Side-chain changes in an antibody Fv directed at a fungal RRM domain

The binder covered a surface of helices and adjoining loops on its target, an RRM domain-containing protein from Basidiomycota. It was an antibody Fv of 220 residues, made up of heavy-chain (HC) and light-chain (LC) variable domains. All structures and binding effects described here were inferred by computation, and none was observed experimentally.

Target sequence: MPDKYQPPNKILFIQNLPENAGKDALEVLFKQYPNLVEVRTIPGRSNTTFVEYVDATSSGVAKDALHNYKFDGKHKIKVTFAKQ

Starting design: VH: DVQLQESGPSLVKPSQTLSLTCSVTGDSISLYGWSWIRKFPGNRLEYMGFVASRDYTLYNPSLKSRISITRDTSKNQYYLDLNSVTTEDTATYYCANTILDYWGQGTLVTVSA VL: DIVLTQSPATLSVTPGNSVSLSCRASQSIDKPLHWYQQKSHESPRLLIKYANILESGIPSRFSGSGSGTDFTLSINSVETEDFGMYFCQQSDARPWTFGGGTKLEIK

Predicted starting complex, target first:
Amino acid sequence: MPDKYQPPNKILFIQNLPENAGKDALEVLFKQYPNLVEVRTIPGRSNTTFVEYVDATSSGVAKDALHNYKFDGKHKIKVTFAKQ
Amino acid sequence: DVQLQESGPSLVKPSQTLSLTCSVTGDSISLYGWSWIRKFPGNRLEYMGFVASRDYTLYNPSLKSRISITRDTSKNQYYLDLNSVTTEDTATYYCANTILDYWGQGTLVTVSA
Amino acid sequence: DIVLTQSPATLSVTPGNSVSLSCRASQSIDKPLHWYQQKSHESPRLLIKYANILESGIPSRFSGSGSGTDFTLSINSVETEDFGMYFCQQSDARPWTFGGGTKLEIK
């Protein structure tokens, strides 16, 4: 299992993003997987973001595809289900 | 490092089901999504579909009535079943992860009487 | 379906020369257009992702460019190990599709 087990959630928490990952680039990346609702950036926190899908099944598909992905060729992004 | 290897019969008769196994080593298949792709004679590649967490699947509409992709996390394997094959299903079949940056070596399946 | 048309079908080149391979899409693609190399008896190998991002471990003589409907893979100073098939692939819309390929062969 990834660093810690979280129950399925329609919202994903993304960590280890490179500093220059913008909302548009994240939308391109996550929209490849079905039923993306929103990429929700966090002011002042460029290395993390939330990504919401219609349901936990859809977010799970994106998590399965993108966890440990090398977005910039260097950093493995961490994709987990968001906490309650 | 993740490694994928296809296995299964190299010859299948028309109207039968083509069944292949992808064995994954180096990580648990439960962490990721997994795809099947095929390459026809003449170098045409076709993305067939994937299986992911909670056994979610998404198939190429051209195959929807004939294809099933399943997994067995206890064996660290996932599978392709393609029903009612014809000679037009002759191809090299590849397993791969969902984002297509890890591929197996491929297995040629010939559909012939 | 998005149709990807690659040209030329076959490109003959003397090692040391540079080449460009074309991929044209039937619909506009934002960025998820990728390039793969496939040598004889090997599986496809990702070279370029999202039009212009070089995959880790791929030599810098490979580069990608383009947007919308026109995409290019460039190989600067082709080496003998570069001969084989090249495919573009899009992940902008389902079903994901591949181009028909360009064969790069020795002149």
């Amino acid at each position: 299992m990834p660093d810690k087990y979280q129950p399925p959630n329609k919202i994903l928490f993304i960590q280890n993003l490179p500093e220059n990952a913008g909302k548009d680039a994240l939308e391109v990346l996550f929209k490849q997987y079905p039923n993306l609702v929103e990429v929700r950036t966090i002011p002042g926190r460029s290395n993390t973001t939330f990504v919401e899908y219609v349901d936990a099944t859809s977010s799970g598909v994106a998590k399965d595809a993108l966890h440990n992905y090398k977005f910039d060729g260097k950093h493995k992004i961490k994709v987990t289900f968001a906490k309650q | 490092d993740v490694q994928l290897q296809e296995s299964g019969p190299s010859l299948v008769k028309p109207s039968q089901t083509l069944s292949l196994t992808c064995s994954v080593t180096g990580d648990s298949i439960s962490l990721y999504g997994w795809s099947w792709i095929r390459k026809f004679p003449g170098n045409r590649l076709e993305y067939m579909g994937f299986v992911a967490s909670r056994d979610y699947t998404l198939y190429n509409p051209s195959l929807k009535s004939r294809i099933s992709i399943t997994r067995d996390t206890s064996k660290n394997q996932y599978y392709l079943d393609l029903n009612s094959v014809t000679t037009e299903d002759t191809a090299t079949y590849y397993c791969a992860n969902t984002i297509l940056d890890y591929w197996g070596q491929g297995t040629l399946v010939t559909v012939s009487a | 379906d998005i149709v990807l048309t690659q040209s030329p079908a076959t490109l003959s080149v003397t090692p040391g020369n540079s080449v460009s391979l074309s991929c044209r899409a039937s619909q506009s693609i934002d960025k998820p257009l990728h390039w793969y190399q496939q040598k004889s008896h090997e599986s496809p190998r990702l070279l370029i992702k999202y039009a212009n991002i070089l995959e880790s471990g791929i030599p810098s003589r490979f580069s990608g460019s383009g947007s919308g409907t026109d995409f290019t893979l460039s190989i600067n100073s082709v080496e003998t190990e570069d001969f084989g098939m090249y495919f573009c692939q899009q992940s902008d819309a389902r079903p994901w599709t591949f181009g028909g390929g360009t064969k790069l062969e020795i002149k």

Residues were numbered sequentially along each chain, without a standard antibody scheme. In the starting model, the HC lay mainly along the target helix bearing Thr57, Val61, Asp64 and Ala65, and reached Asn68 and Tyr69 in the following loop. The LC covered target Val28, Leu29 and Gln32 on another helix, along with the loop residues Tyr33 and Lys70. Each variant was made from, and compared with, the best design up to that point, called the template.

1. In terms of predicted binding, changing HC tyrosine 32 to lysine was a large step backward from the template. The tyrosine, in CDR-H1, had formed a hydrogen bond with target Asn68. Lysine can also donate hydrogen bonds, but it is flexible and charged, and probably could not stand in for a rigid ring that holds a polar group in place. The variant could not be positioned reliably on the target, so its own contacts were unknown.

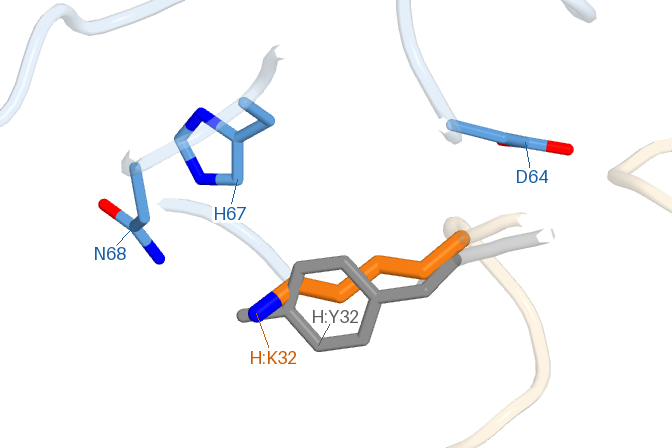
HC tyrosine 32 to lysine, overlaid on the template's pose near target Asp64, His67 and Asn68, with the old side chain in gray, the new one in orange and target residues in blue. Only one of the repeated predictions is pictured each time, with dashes for its possible hydrogen bonds; the text follows the consensus of the predictions, so the two can differ.

2. Following the changes of HC serine 30 to asparagine, HC tyrosine 56 to arginine and LC arginine 94 to aspartate, the complex showed severely impaired binding in the model. No dependable binding geometry emerged. In the template, HC Tyr56 of CDR-H2 had rested against target Thr57 and Val61, whereas HC Ser30 had no stable contact and LC Arg94 only grazed target Gln32, Tyr33 and Pro34. Placing a charge where a ring had covered a valine was a plausible cause, but the three changes were not separated.

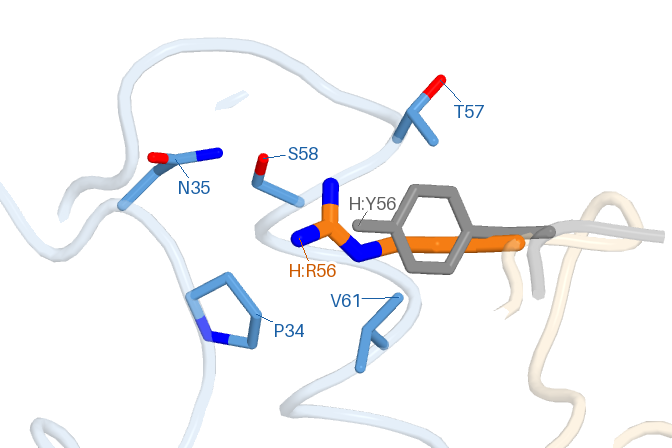
HC tyrosine 56 to arginine, overlaid on the template's pose near target Pro34, Thr57 and Val61.

3. By the model's reckoning, the HC alanine 52 to histidine variant was a much weaker binder than the template. The alanine's methyl group, in CDR-H2, had fitted against target Val61 and Asp64, right beside the hydrogen bonds from HC Ser53 to Asp64. The model found no convincing placement for the variant. An imidazole ring was probably too large for a site so close to the helix.

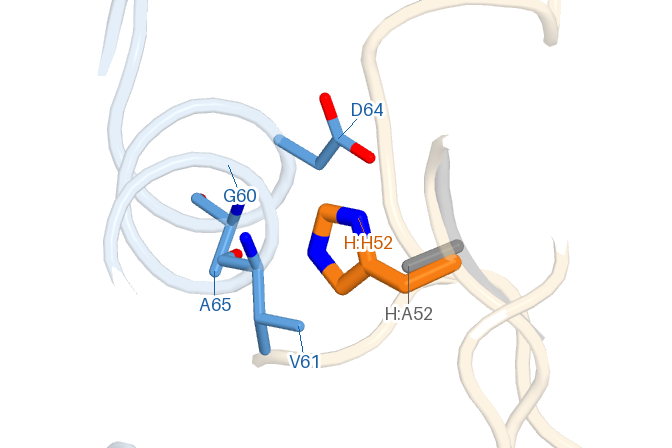
HC alanine 52 to histidine, overlaid on the template's pose near target Gly60, Val61, Asp64 and Ala65.

4. With HC leucine 31 changed to lysine, LC tyrosine 50 to histidine and LC arginine 94 to tyrosine, the binder was expected to bind the target far worse. Its position on the target became uncertain. LC Tyr50, in CDR-L2, had covered target Val28, Leu29 and Gln32 and hydrogen-bonded to Gln32, while the other two residues had made only marginal contact. A smaller, more polar histidine may have suited the aliphatic patch poorly, although any of the changes could have contributed.

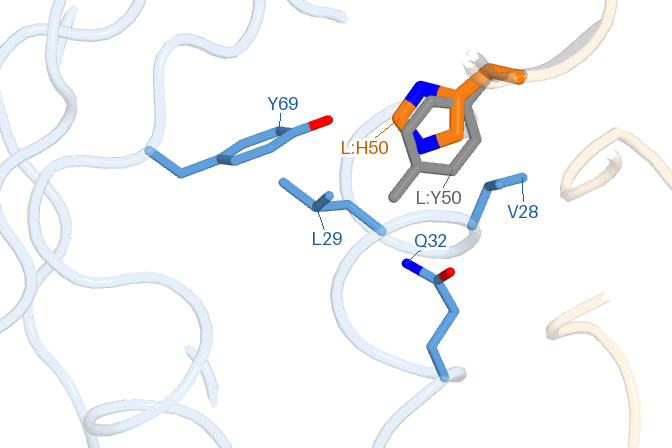
LC tyrosine 50 to histidine, overlaid on the template's pose near target Val28, Leu29, Gln32 and Tyr69.

5. For computed binding, changing HC tyrosine 32 to histidine, HC glycine 33 to aspartate and LC serine 91 to threonine was a major setback. The variant had no trustworthy docked structure, and all three positions had supplied hydrogen bonds: HC Tyr32 to target Asn68, the HC Gly33 backbone to the backbone of target Asp64, and LC Ser91 to target Gln32. Aspartate at HC 33 would have added bulk and negative charge near Asp64, histidine is shorter than tyrosine, and threonine adds a branch. Their individual costs could not be distinguished.

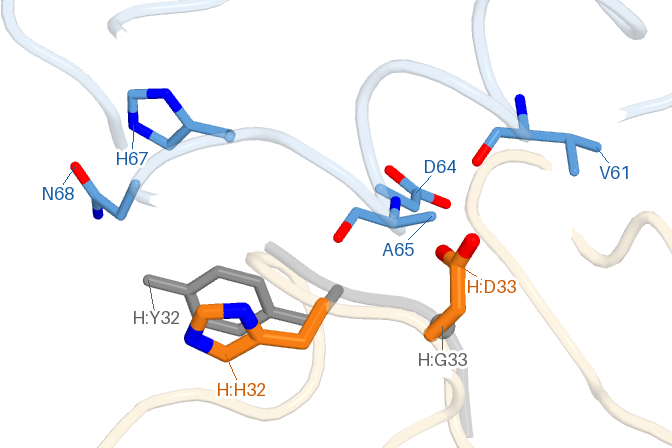
HC glycine 33 to aspartate and tyrosine 32 to histidine, overlaid on the template's pose near target Val61, Asp64, His67 and Asn68.

6. After LC serine 91 was changed to glycine, the modelled complex showed greatly weakened binding. The serine, in CDR-L3, had both hydrogen-bonded to target Gln32 and nestled against it, whereas glycine hardly reached that residue. LC Tyr50 picked up a contact with target Tyr69, but this did not compensate. The result suggested that the small hydroxyl side chain was an important partner for the Gln32 amide, although glycine may also have loosened the loop.

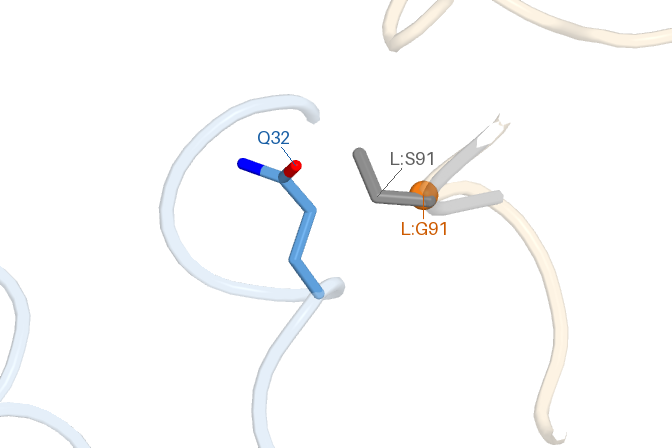
LC serine 91 to glycine, shown with target Gln32.

7. The variant combining HC arginine 54 to glutamate, LC aspartate 30 to serine and LC tyrosine 50 to phenylalanine was, in the model's estimate, a stronger binder than the template. LC Phe50 kept the ring's contacts with target Val28, Leu29 and Gln32 while giving up the hydrogen bond to Gln32. HC Arg54 had brushed target Pro8, Ala56 and Thr57, and the glutamate made no persistent contact. LC residue 30 skimmed target Val28 both before and after. Elsewhere, HC Thr98 gained contact with target Tyr33. Removing a hydroxyl and a carboxylate near a nonpolar patch may have helped, but no single change could be credited. All three were carried forward in the new template.

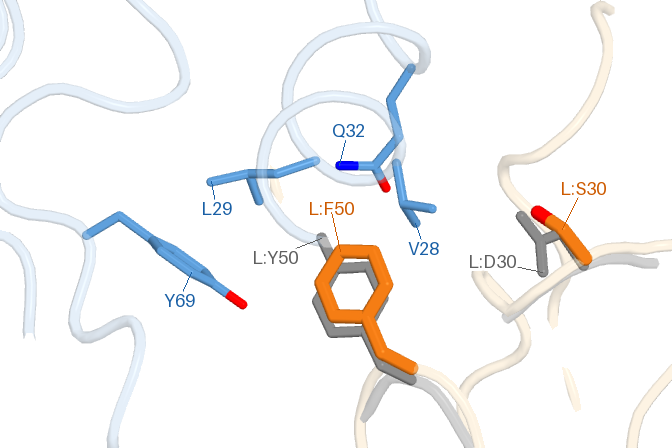
LC tyrosine 50 to phenylalanine and aspartate 30 to serine, shown with target Val28, Leu29, Gln32 and Tyr69.

8. If HC tyrosine 56 was changed to aspartate, the binder was predicted to bind far worse. The aspartate still met target Thr57 but lost the tyrosine's contact with Val61, and a new contact between HC Leu58 and target Pro34 did not make up for it. A short, charged side chain was probably a poor cover for the valine. This reading also fitted the arginine in variant 2.

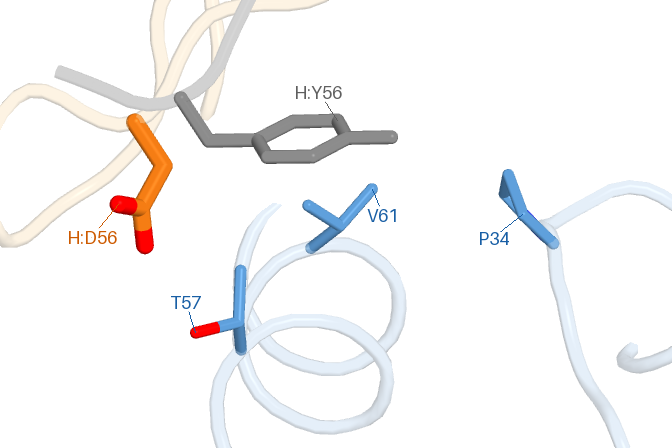
HC tyrosine 56 to aspartate, shown with target Pro34, Thr57 and Val61.

9. In terms of predicted binding, changing HC isoleucine 99 to proline was an improvement over the template. This CDR-H3 residue lay against target Ala65 and Tyr69 both before and after the change, so its own partners did not explain the gain. New contacts appeared in the other chain: LC Phe50 with target Tyr69, LC Ile53 with target Asp72, and LC Arg94 with target Pro34. Proline is compact and nonpolar and restricts the backbone, so it may have steadied the loop and let the LC settle closer. The change was retained, and this variant became the template.

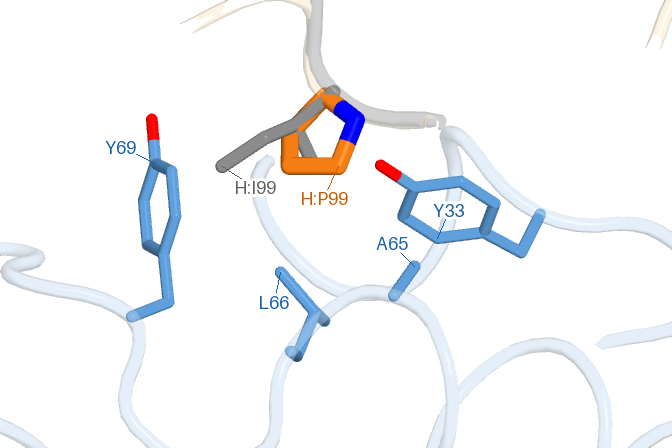
HC isoleucine 99 to proline, shown with target Tyr33, Ala65, Leu66 and Tyr69.

10. Following the change of HC tyrosine 32 to leucine, the complex showed a steep fall in computed binding. In this template the tyrosine leaned on target His67 as well as hydrogen-bonding to Asn68. Leucine did neither and only grazed target Asp64, and the contact between LC Ile53 and target Asp72 also disappeared. Hydrophobic bulk alone was apparently insufficient at this position.

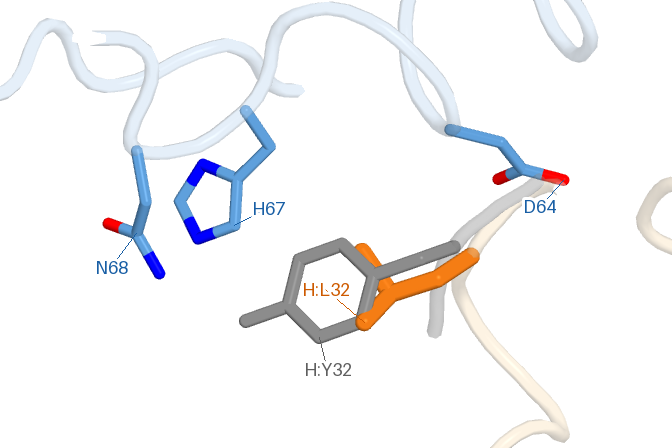
HC tyrosine 32 to leucine, shown with target Asp64, His67 and Asn68.

11. As the model judged it, the variant with HC tyrosine 56 to glutamine, LC lysine 49 to glutamate and LC aspartate 92 to glutamine was a far weaker binder than the template. No reliable arrangement of the complex was obtained. LC Lys49, a framework residue, had lain against target Tyr69 and hydrogen-bonded to the backbone of target Lys70, and glutamate cannot ordinarily donate such a bond to a carbonyl. The variant also lacked the ring over target Thr57 and Val61, while LC Asp92 had no lasting contact to lose. The first two changes were the likelier causes, but neither was isolated.

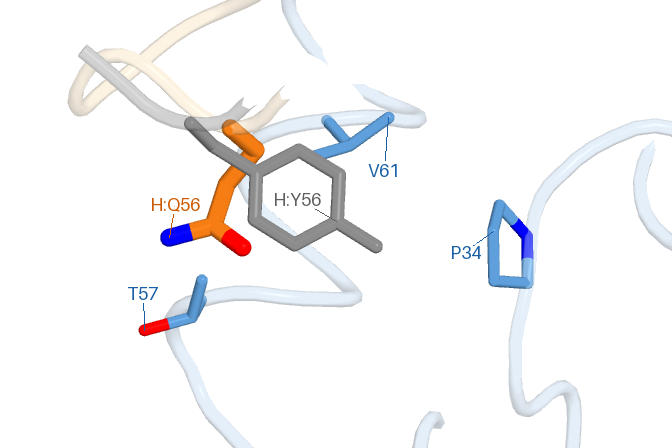
HC tyrosine 56 to glutamine, overlaid on the template's pose near target Pro34, Thr57 and Val61.

12. With HC tyrosine 32 changed to asparagine, the binder was expected to bind the target much worse. Although asparagine can form hydrogen bonds, it kept neither the bond to target Asn68 nor the contact with His67, and made only glancing contact with Asp64. Together with the lysine and leucine results, this suggested that the site needed the tyrosine's combination of reach, flat surface and polar tip.

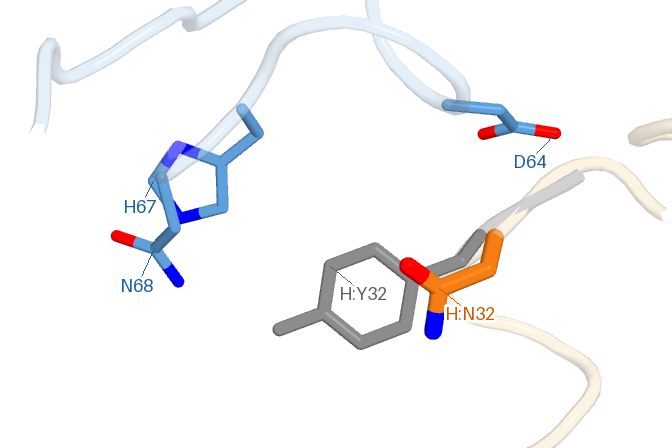
HC tyrosine 32 to asparagine, shown with target Asp64, His67 and Asn68.

13. For modelled binding, changing HC tyrosine 32 to glycine, HC leucine 58 to phenylalanine and LC phenylalanine 50 to isoleucine was a long step backward. The variant could not be docked with any certainty. Glycine removed the side chain that had engaged target His67 and Asn68. Isoleucine replaced a ring that by then spanned target Val28, Leu29, Gln32, Tyr69 and Phe71, while HC Leu58 had only skirted target Pro34. Given the single changes at HC 32, loss of that tyrosine could have sufficed, leaving the other effects unresolved.

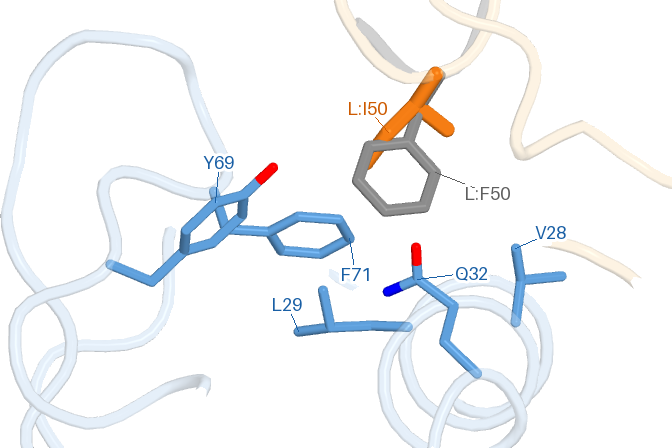
LC phenylalanine 50 to isoleucine, overlaid on the template's pose near target Val28, Leu29, Gln32, Tyr69 and Phe71.

14. Once HC leucine 31 was changed to tyrosine, the complex showed sharply impaired binding in the prediction. The variant had no well-defined placement on the target. The leucine had made only faint contact with target Asp64, so the contacts did not explain the size of the loss. The substitution may have disturbed CDR-H1, where the neighboring HC Tyr32 and Gly33 both made hydrogen bonds to the target.

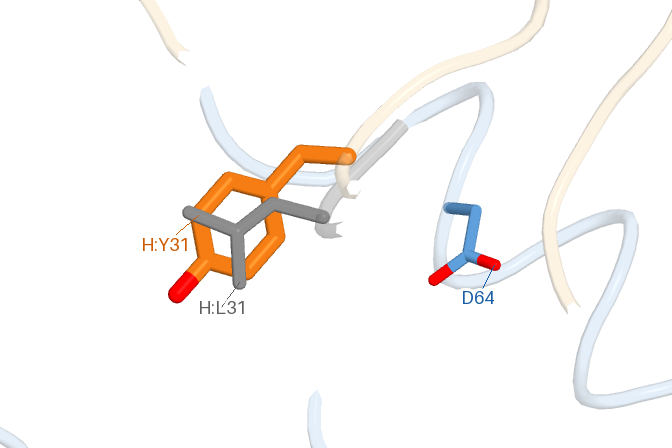
HC leucine 31 to tyrosine, shown with target Asp64.

15. By the model's reckoning, the LC isoleucine 53 to valine variant was about as good a binder as the template. Both branched, nonpolar side chains sat against target Asp72 from CDR-L2, so the extra carbon of isoleucine appeared to matter little. The template was kept, with its isoleucine.

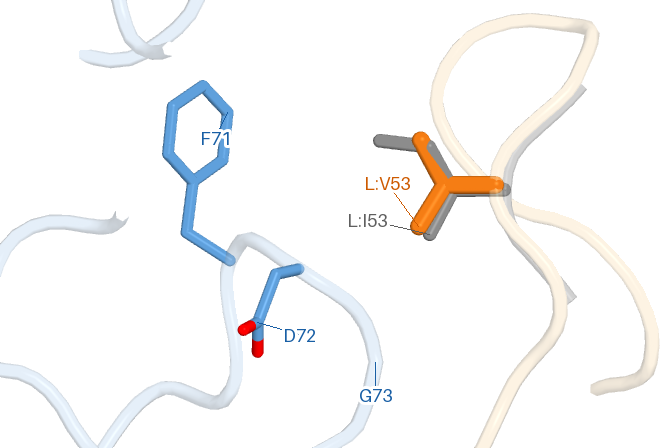
LC isoleucine 53 to valine, shown with target Phe71, Asp72 and Gly73.

The best design overall was variant 9, which was predicted to bind better than the starting design and had a confidently modelled interface. It differed from the start by HC arginine 54 to glutamate, HC isoleucine 99 to proline, LC aspartate 30 to serine and LC tyrosine 50 to phenylalanine.

Final design: VH: DVQLQESGPSLVKPSQTLSLTCSVTGDSISLYGWSWIRKFPGNRLEYMGFVASEDYTLYNPSLKSRISITRDTSKNQYYLDLNSVTTEDTATYYCANTPLDYWGQGTLVTVSA VL: DIVLTQSPATLSVTPGNSVSLSCRASQSISKPLHWYQQKSHESPRLLIKFANILESGIPSRFSGSGSGTDFTLSINSVETEDFGMYFCQQSDARPWTFGGGTKLEIK

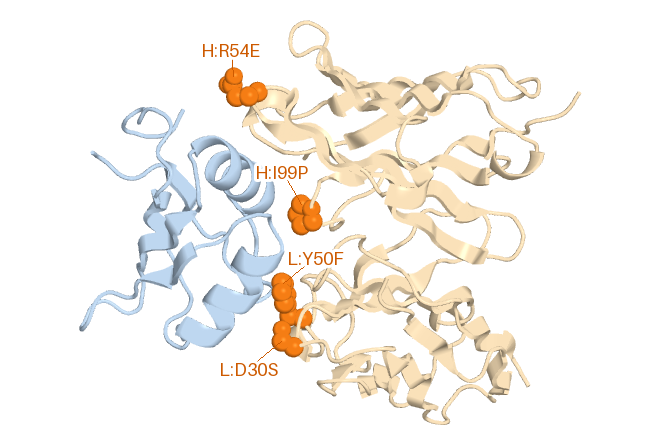
The whole final complex, with the target in pale blue, the binder in pale orange and the side chains that differ from the start as orange spheres.

Against this target, the predictions favored aromatic cover of nonpolar patches, combined with well-placed hydrogen bonds. The clearest preferences, each supported by single changes, were for HC Tyr32 at target His67 and Asn68, HC Tyr56 over target Thr57 and Val61, a small HC Ala52 against the helix, and the LC Ser91 hydroxyl at target Gln32. Proline was favored over isoleucine at HC 99, against target Ala65 and Tyr69. A nonpolar ring at LC 50 suited the patch formed by target Val28, Leu29, Tyr69 and Phe71, although it was only tested alongside other changes. The final model also retained hydrogen bonds from HC Gly33 and Ser53 to target Asp64 and from LC Lys49 to the target Lys70 backbone, with HC Phe50 on target Val61 and LC Trp96 on target Tyr33. LC 53 accepted either isoleucine or valine. The predictions argued against replacing the HC tyrosines with charged or smaller residues, enlarging HC 52, removing the LC 91 side chain, or assuming that a lightly contacting residue such as HC Leu31 was free to change.